A binder for this bacterial type II secretion system protein E domain-containing protein faced a chemically mixed site. Its strands, helices and loops carry greasy leucines and valines among serines, threonines and arginines. Covering nonpolar groups is generally favorable, but burying a polar group without a partner has a cost.

The target sequence was: MIDLTGVYHKRCVVLSTLHTNSAAGAVTRLRDMGVEPFLLATSLLGVMAQRLVRKLCPQCRRPVTAGAEEPLPAGSQFFRPGGCPACNFTGYRGRTAIHELLLVDDPLRSAILHGEDEAGMTQRLGGATLYQNGLERVLAGITSLEEVTRVTRRS

The starting binder, a minibinder of 77 residues, was: DDDKTETYTALLLDENGKVIATLIVIQEEEEDDENDLEARKERYDFFIENIMEFLKDFLEENKDKYKKITIKILPAQ

Every structure and binding outcome here came from computer prediction, and none was measured in an experiment. Each mutant was compared with the parent sequence, meaning the best design up to that point. The starting binder had no reliably predicted position on the target.

The swap I26G, in the binder's second strand, came out behind in the prediction and was dropped. Neither version docked convincingly, so contacts could not explain the result. Glycine removes a nonpolar side chain and tends to destabilize strands, either of which may have mattered.

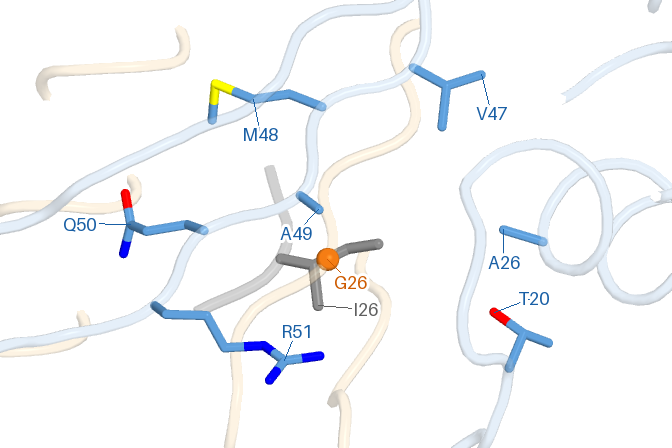
I26G is shown with the old side chain in gray, the new one in orange, and target residues including Val47, Met48 and Ala49 in blue. Throughout, dashed lines are the polar contacts of just the one model drawn; the description keeps to bonds found in a majority of the models.

F46I, in the binder's helix, was predicted to boost binding. Where there had been no dependable pose, Ile46 now rested against the target's Leu52, Arg95, Thr96 and Ala97. A compact, branched side chain probably suited this patch better than a broad aromatic ring. This mutant became the parent sequence.

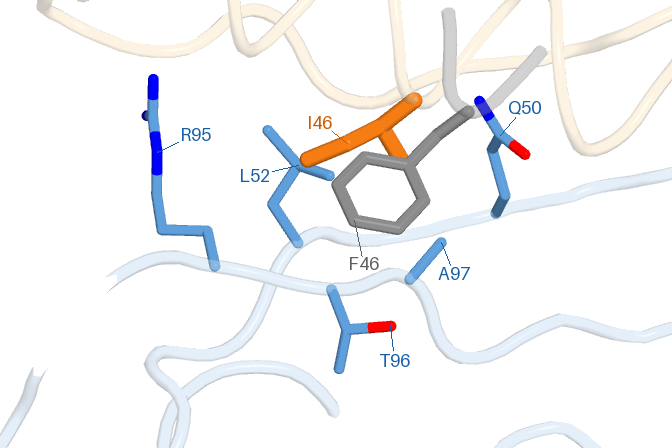
F46I is shown with target Gln50, Leu52, Arg95, Thr96 and Ala97.

D1R left predicted binding about level. The binder's Asp1 had made no lasting contact, whereas Arg1, in a shifted pose, lay against the target's Arg153. Repulsion between the positive charges may have offset the added contact. The swap was not kept.

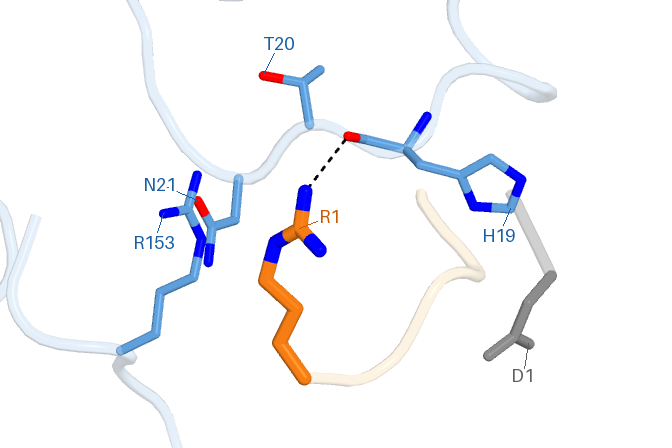
D1R is shown near target His19 and Arg153, with the old binder laid onto the new pose.

With T9F, in the first strand, the mutant came out ahead in the prediction. The binder's Thr9 had only grazed target Leu15, but Phe9 reached target Leu30 as the pose moved. Binder Ile24 also met Leu30, while binder Tyr44 and Ile69 gained hydrogen bonds to the target backbone at Tyr8 and Met1, respectively. The larger nonpolar side chain plausibly covered this greasy surface better, and it was carried forward.

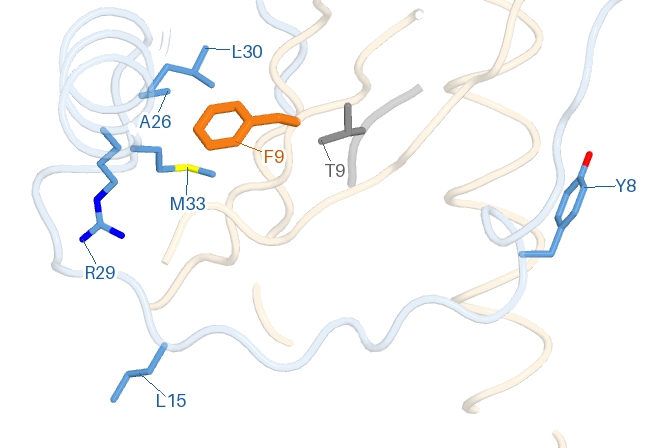
T9F is shown with target residues including Leu15, Ala26 and Leu30.

A21L, in the second strand, was predicted to diminish binding. Binder Ala21 had touched target Leu45, and leucine added target Ser43. However, the pose shifted: binder Phe9 left target Leu30, and binder Thr22 lost its hydrogen bond to target Ser43 and its contact with Leu44. In this background the losses apparently outweighed the gain, so the parent sequence stayed.

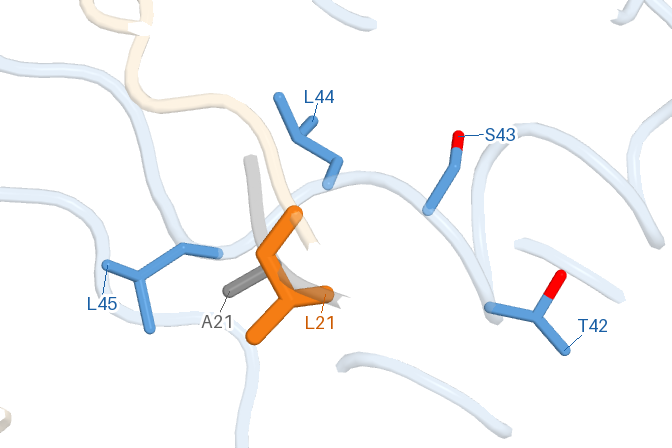
A21L is shown with target Thr42, Ser43, Leu44 and Leu45.

A21L, I26L and F47M together came out far ahead in the prediction. Binder Leu21 again touched target Ser43 and Leu45. Leu26 kept isoleucine's contacts with target Val47 and Ala49 and its backbone hydrogen bonds to Met48 and Gln50, while also reaching Thr20, Asn21 and Ser22. In the helix, Met47 settled against target Gln50, which Phe47 had merely brushed.

The pose changed too. Binder Phe9 moved from target Leu30 to Leu15, Ile24 gained target Leu18, and Asn50 gained target Gln50, although binder Thr22 suffered the same losses as with A21L alone. Since that single swap had fallen behind, the benefit probably came from the other swaps or from the combination, but none could be credited individually. All three entered the parent sequence.

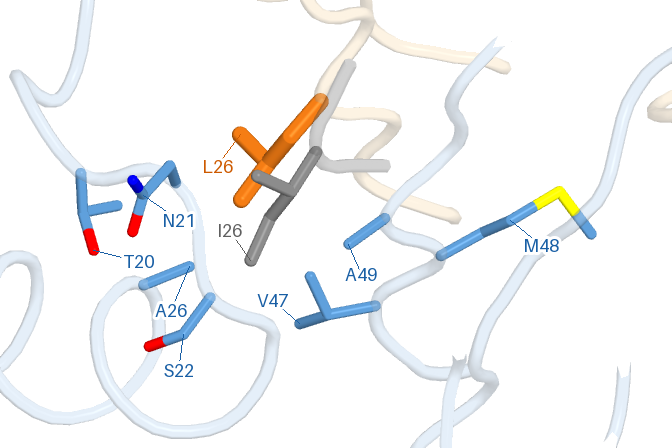
I26L is shown with target residues including Thr20, Asn21, Ser22, Val47 and Ala49.

The combination of T5V, R40H and I51V made little difference to predicted binding. Binder Val5 touched target Asn21 as threonine had, position 40 still lacked a regular partner, and position 51 still only skimmed target Met48. The backbone of binder Ala39 lost a hydrogen bond to target Arg95 without an evident net cost. None of these swaps was adopted.

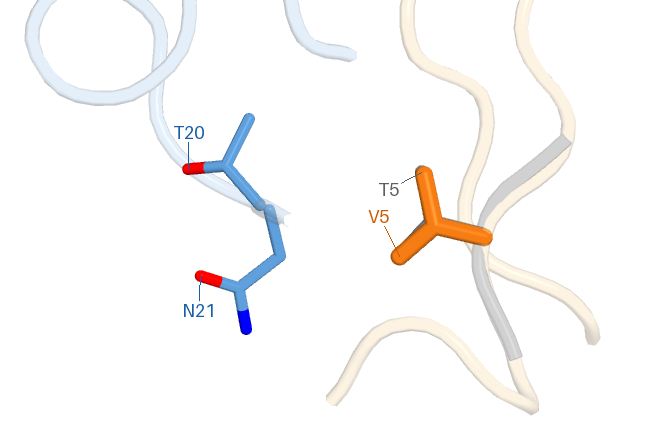
T5V is shown with target Thr20 and Asn21.

M47N was predicted to diminish binding sharply and was discarded. Binder Met47 had lain against target Gln50, and asparagine formed a hydrogen bond with it instead. Binder Leu26 gained target Leu18 and Gln27 gained contact with Gln50, but binder Thr7 and Ile24 lost their packing on Leu18, and Leu26 left target Thr20. The hydrogen bond seemed a poor substitute for methionine's long nonpolar chain.

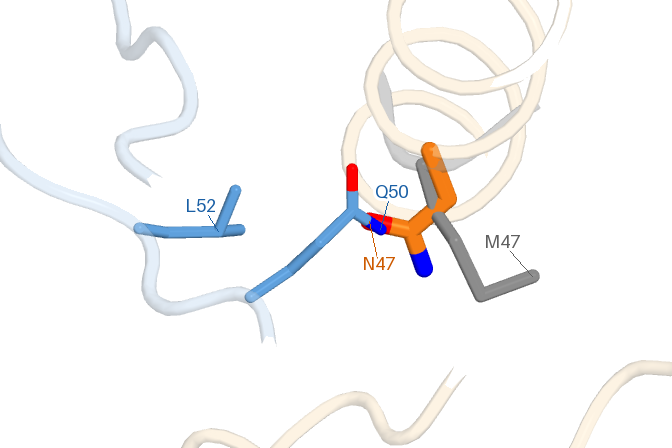
M47N is shown with target Gln50 and Leu52.

For F58Y, in the helix, the prediction hardly moved. Either ring lay against target Leu45, suggesting that the extra hydroxyl was tolerated but added little. Binder Thr7 lost its packing on target Leu18, and binder Glu30 left target Leu52. Phenylalanine was retained.

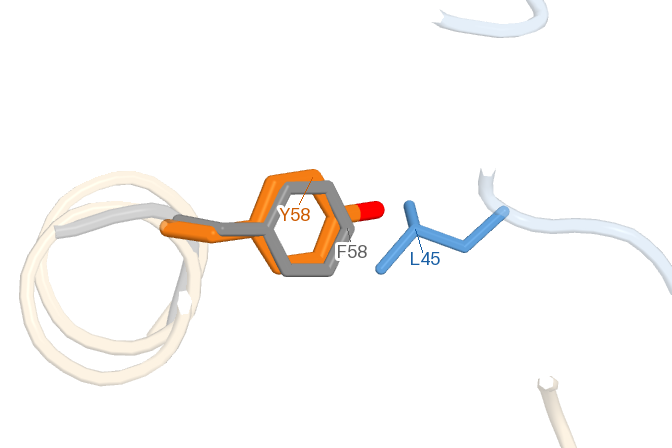
F58Y is shown with target Leu45.

On its own, T5V came out behind in the prediction. Valine added target Thr20 to threonine's contact with Asn21, but the binder shifted. Its Ile24 left target Leu18, its Leu26 left Thr20, and its Gln77 lost a backbone hydrogen bond with target Leu15. The same swap had been part of a neutral combination, so its cost appeared to depend on context. Threonine stayed.

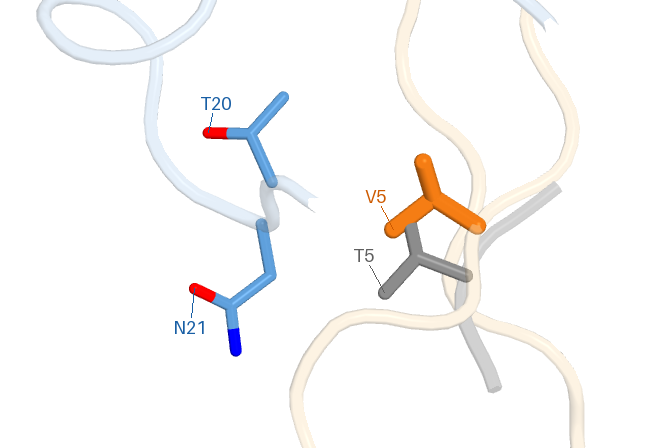
T5V is shown beside target Thr20 and Asn21.

Combining F9D, L11F and L23K put the mutant far behind in the prediction, and it was rejected. No credible pose remained. In the parent sequence, Phe9 had covered target Leu15 and Leu23 had covered target Gly46 and Val47, while Leu11 had no consistent contact. Placing charges against nonpolar surface was a likely cause, though the swaps were not tested separately.

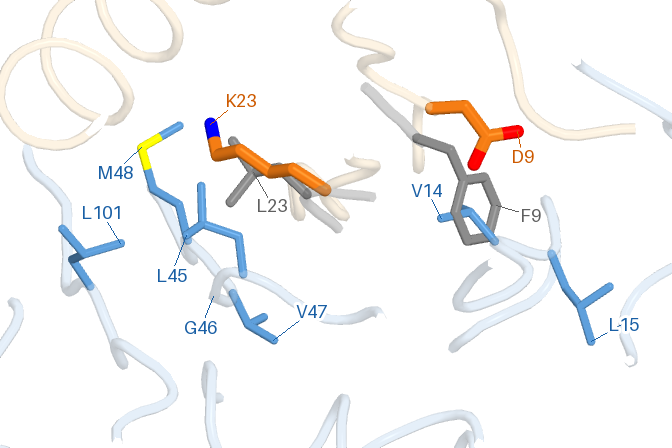
L23K and F9D are shown with target residues including Leu15, Gly46 and Val47.

T5V, I20K and F58Y jointly scored no real change in predicted binding. Binder Val5 touched target Thr20 and Asn21, and Tyr58 stayed on target Leu45. Lys20 grazed target Thr42 and Ser43, where isoleucine had grazed only Ser43, so this peripheral position seemed able to accept a charge. Binder Phe54 gained Leu45, while Thr7 lost its packing on target Leu18. The parent sequence stood.

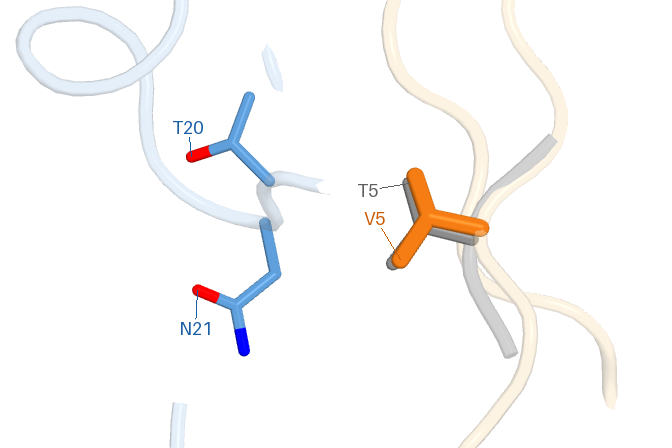
T5V is shown next to target Thr20 and Asn21.

A large drop in predicted binding followed T7V, V19D and Q27Y, and the mutant was set aside. It could no longer be placed reliably. Binder Thr7 had touched target Leu18 and hydrogen-bonded to its backbone, Gln27 had hydrogen-bonded to target Gln50, and Val19 had no persistent contact. Valine lacks threonine's hydroxyl and tyrosine lacks glutamine's amide, so lost hydrogen bonds may have contributed, but no one swap could be blamed.

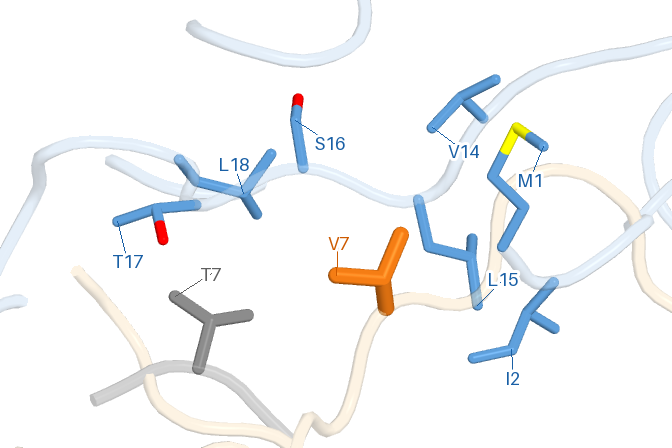
T7V is shown near target Ser16, Thr17 and Leu18, with the mutant laid onto the earlier design's pose.

D57E was essentially neutral in the prediction. Neither acidic side chain at this position in the binder's helix held any contact with the target, so the extra methylene presumably had nothing to improve. Aspartate remained.

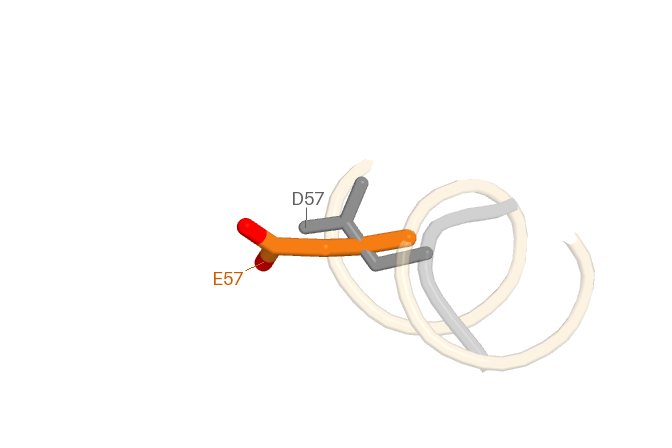
D57E is shown with no target residue close enough to be drawn.

M47S was predicted to diminish binding and was not kept. Serine gave up methionine's close contact with target Gln50, only brushing it and Leu52. Binder Val25 gained target Met48, and Gln27 gained packing and a hydrogen bond to the backbone at Gln50, yet binder Ile24 again lost target Leu18. Together with M47N, this suggested that short polar side chains could not supply the packing methionine provided.

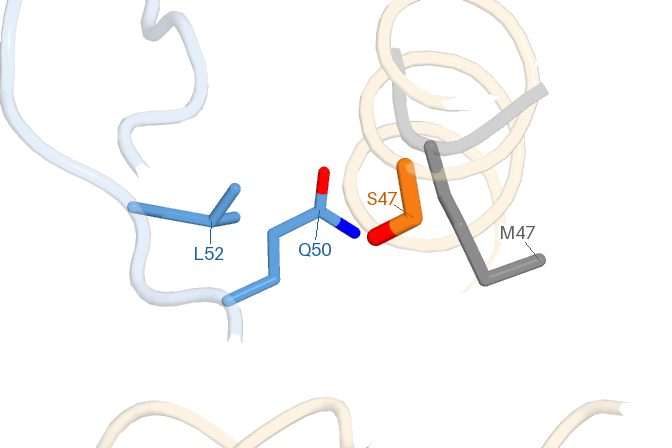
M47S is shown with target Gln50 and Leu52.

The L26M mutant came out behind in the prediction, so leucine stayed. Methionine preserved the backbone hydrogen bonds and the contacts with target Ser22 and Ala49, but lost Thr20, Asn21 and Val47. As the pose moved, binder Phe9 left target Leu15, Ile24 left target Leu18, and Gln27 lost its hydrogen bond to target Gln50. Being nonpolar was apparently not enough here, and leucine's forked shape probably filled the space better.

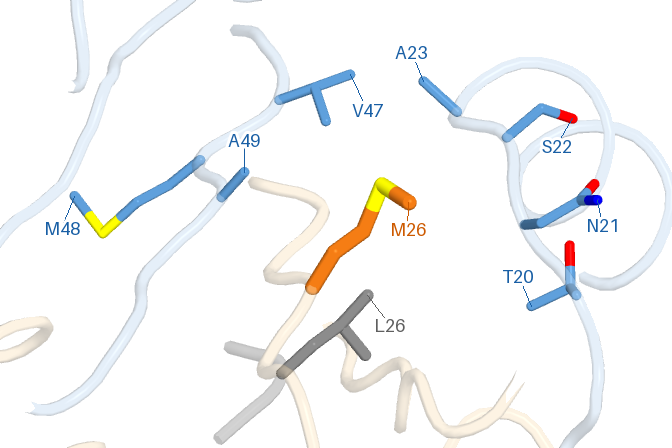
L26M is shown with target residues including Thr20, Asn21, Ser22, Val47 and Ala49.

I24W, L74V and Q77N together were predicted to diminish binding greatly and were not adopted. The mutant had no trustworthy pose. Binder Ile24 had nestled among target Leu18, Leu30, Leu44 and Val47, with backbone hydrogen bonds to Gly46 and Met48. Leu74 had no stable contact, and Gln77 had bonded to target Leu15 through its backbone, which asparagine could in principle also do. Crowding by tryptophan was therefore the likeliest explanation, though an untested one.

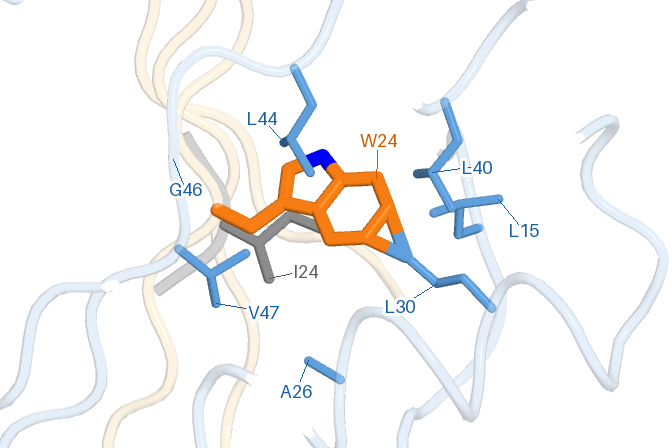
I24W is shown with target residues including Leu30, Leu44, Gly46 and Val47.

The best design overall carried T9F, A21L, I26L, F46I and F47M. It came out far ahead of the starting binder in the prediction and had a confidently modelled interface.

Its sequence was: DDDKTETYFALLLDENGKVILTLIVLQEEEEDDENDLEARKERYDIMIENIMEFLKDFLEENKDKYKKITIKILPAQ

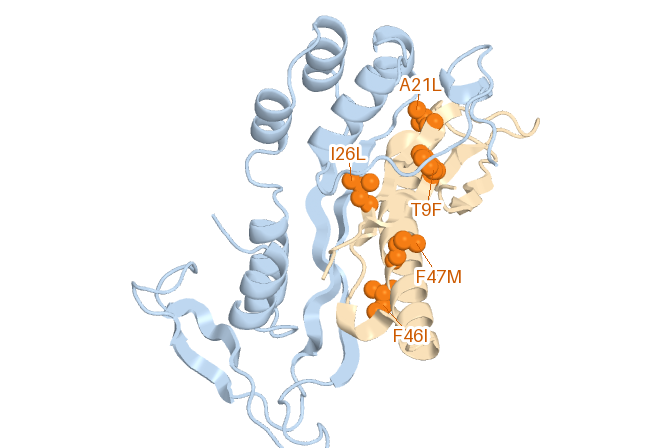
The final complex is shown with the target in pale blue, the binder in pale orange, and side chains that differ from the start as orange spheres.

The predictions favored a binder that paired its second strand with the target's backbone, with binder Thr22, Ile24, Leu26 and Glu28 hydrogen-bonding along the stretch from target Ser43 to Gln50. Nonpolar side chains surrounded this seam. Binder Leu23 covered target Gly46 and Val47, Ile24 sat in a leucine-rich hollow, Leu26 reached from Val47 to Ser22, and Phe9 covered target Leu15. Leu21 was favored only in combination with other swaps.

On the binder's helix, the predictions favored compact Ile46 against target Leu52 and Ala97 and long, nonpolar Met47 against target Gln50, with aromatic rings at 54 and 58 covering target Met48, Leu101 and Leu45. Polar contacts completed the modelled interface: binder Thr7 bonded to the backbone of target Leu18, Gln27 and Asn50 bonded to target Gln50, Glu28 formed a salt bridge with target Arg51, and Asp33 and Glu42 did so with target Arg95.

The clearest choices to avoid were short polar residues at binder position 47 and glycine or methionine at 26. With less certainty, because the swaps came in groups, the predictions also argued against charges at 9 and 23, a bulky ring at 24, and removing the hydrogen-bonding groups at 7 and 27.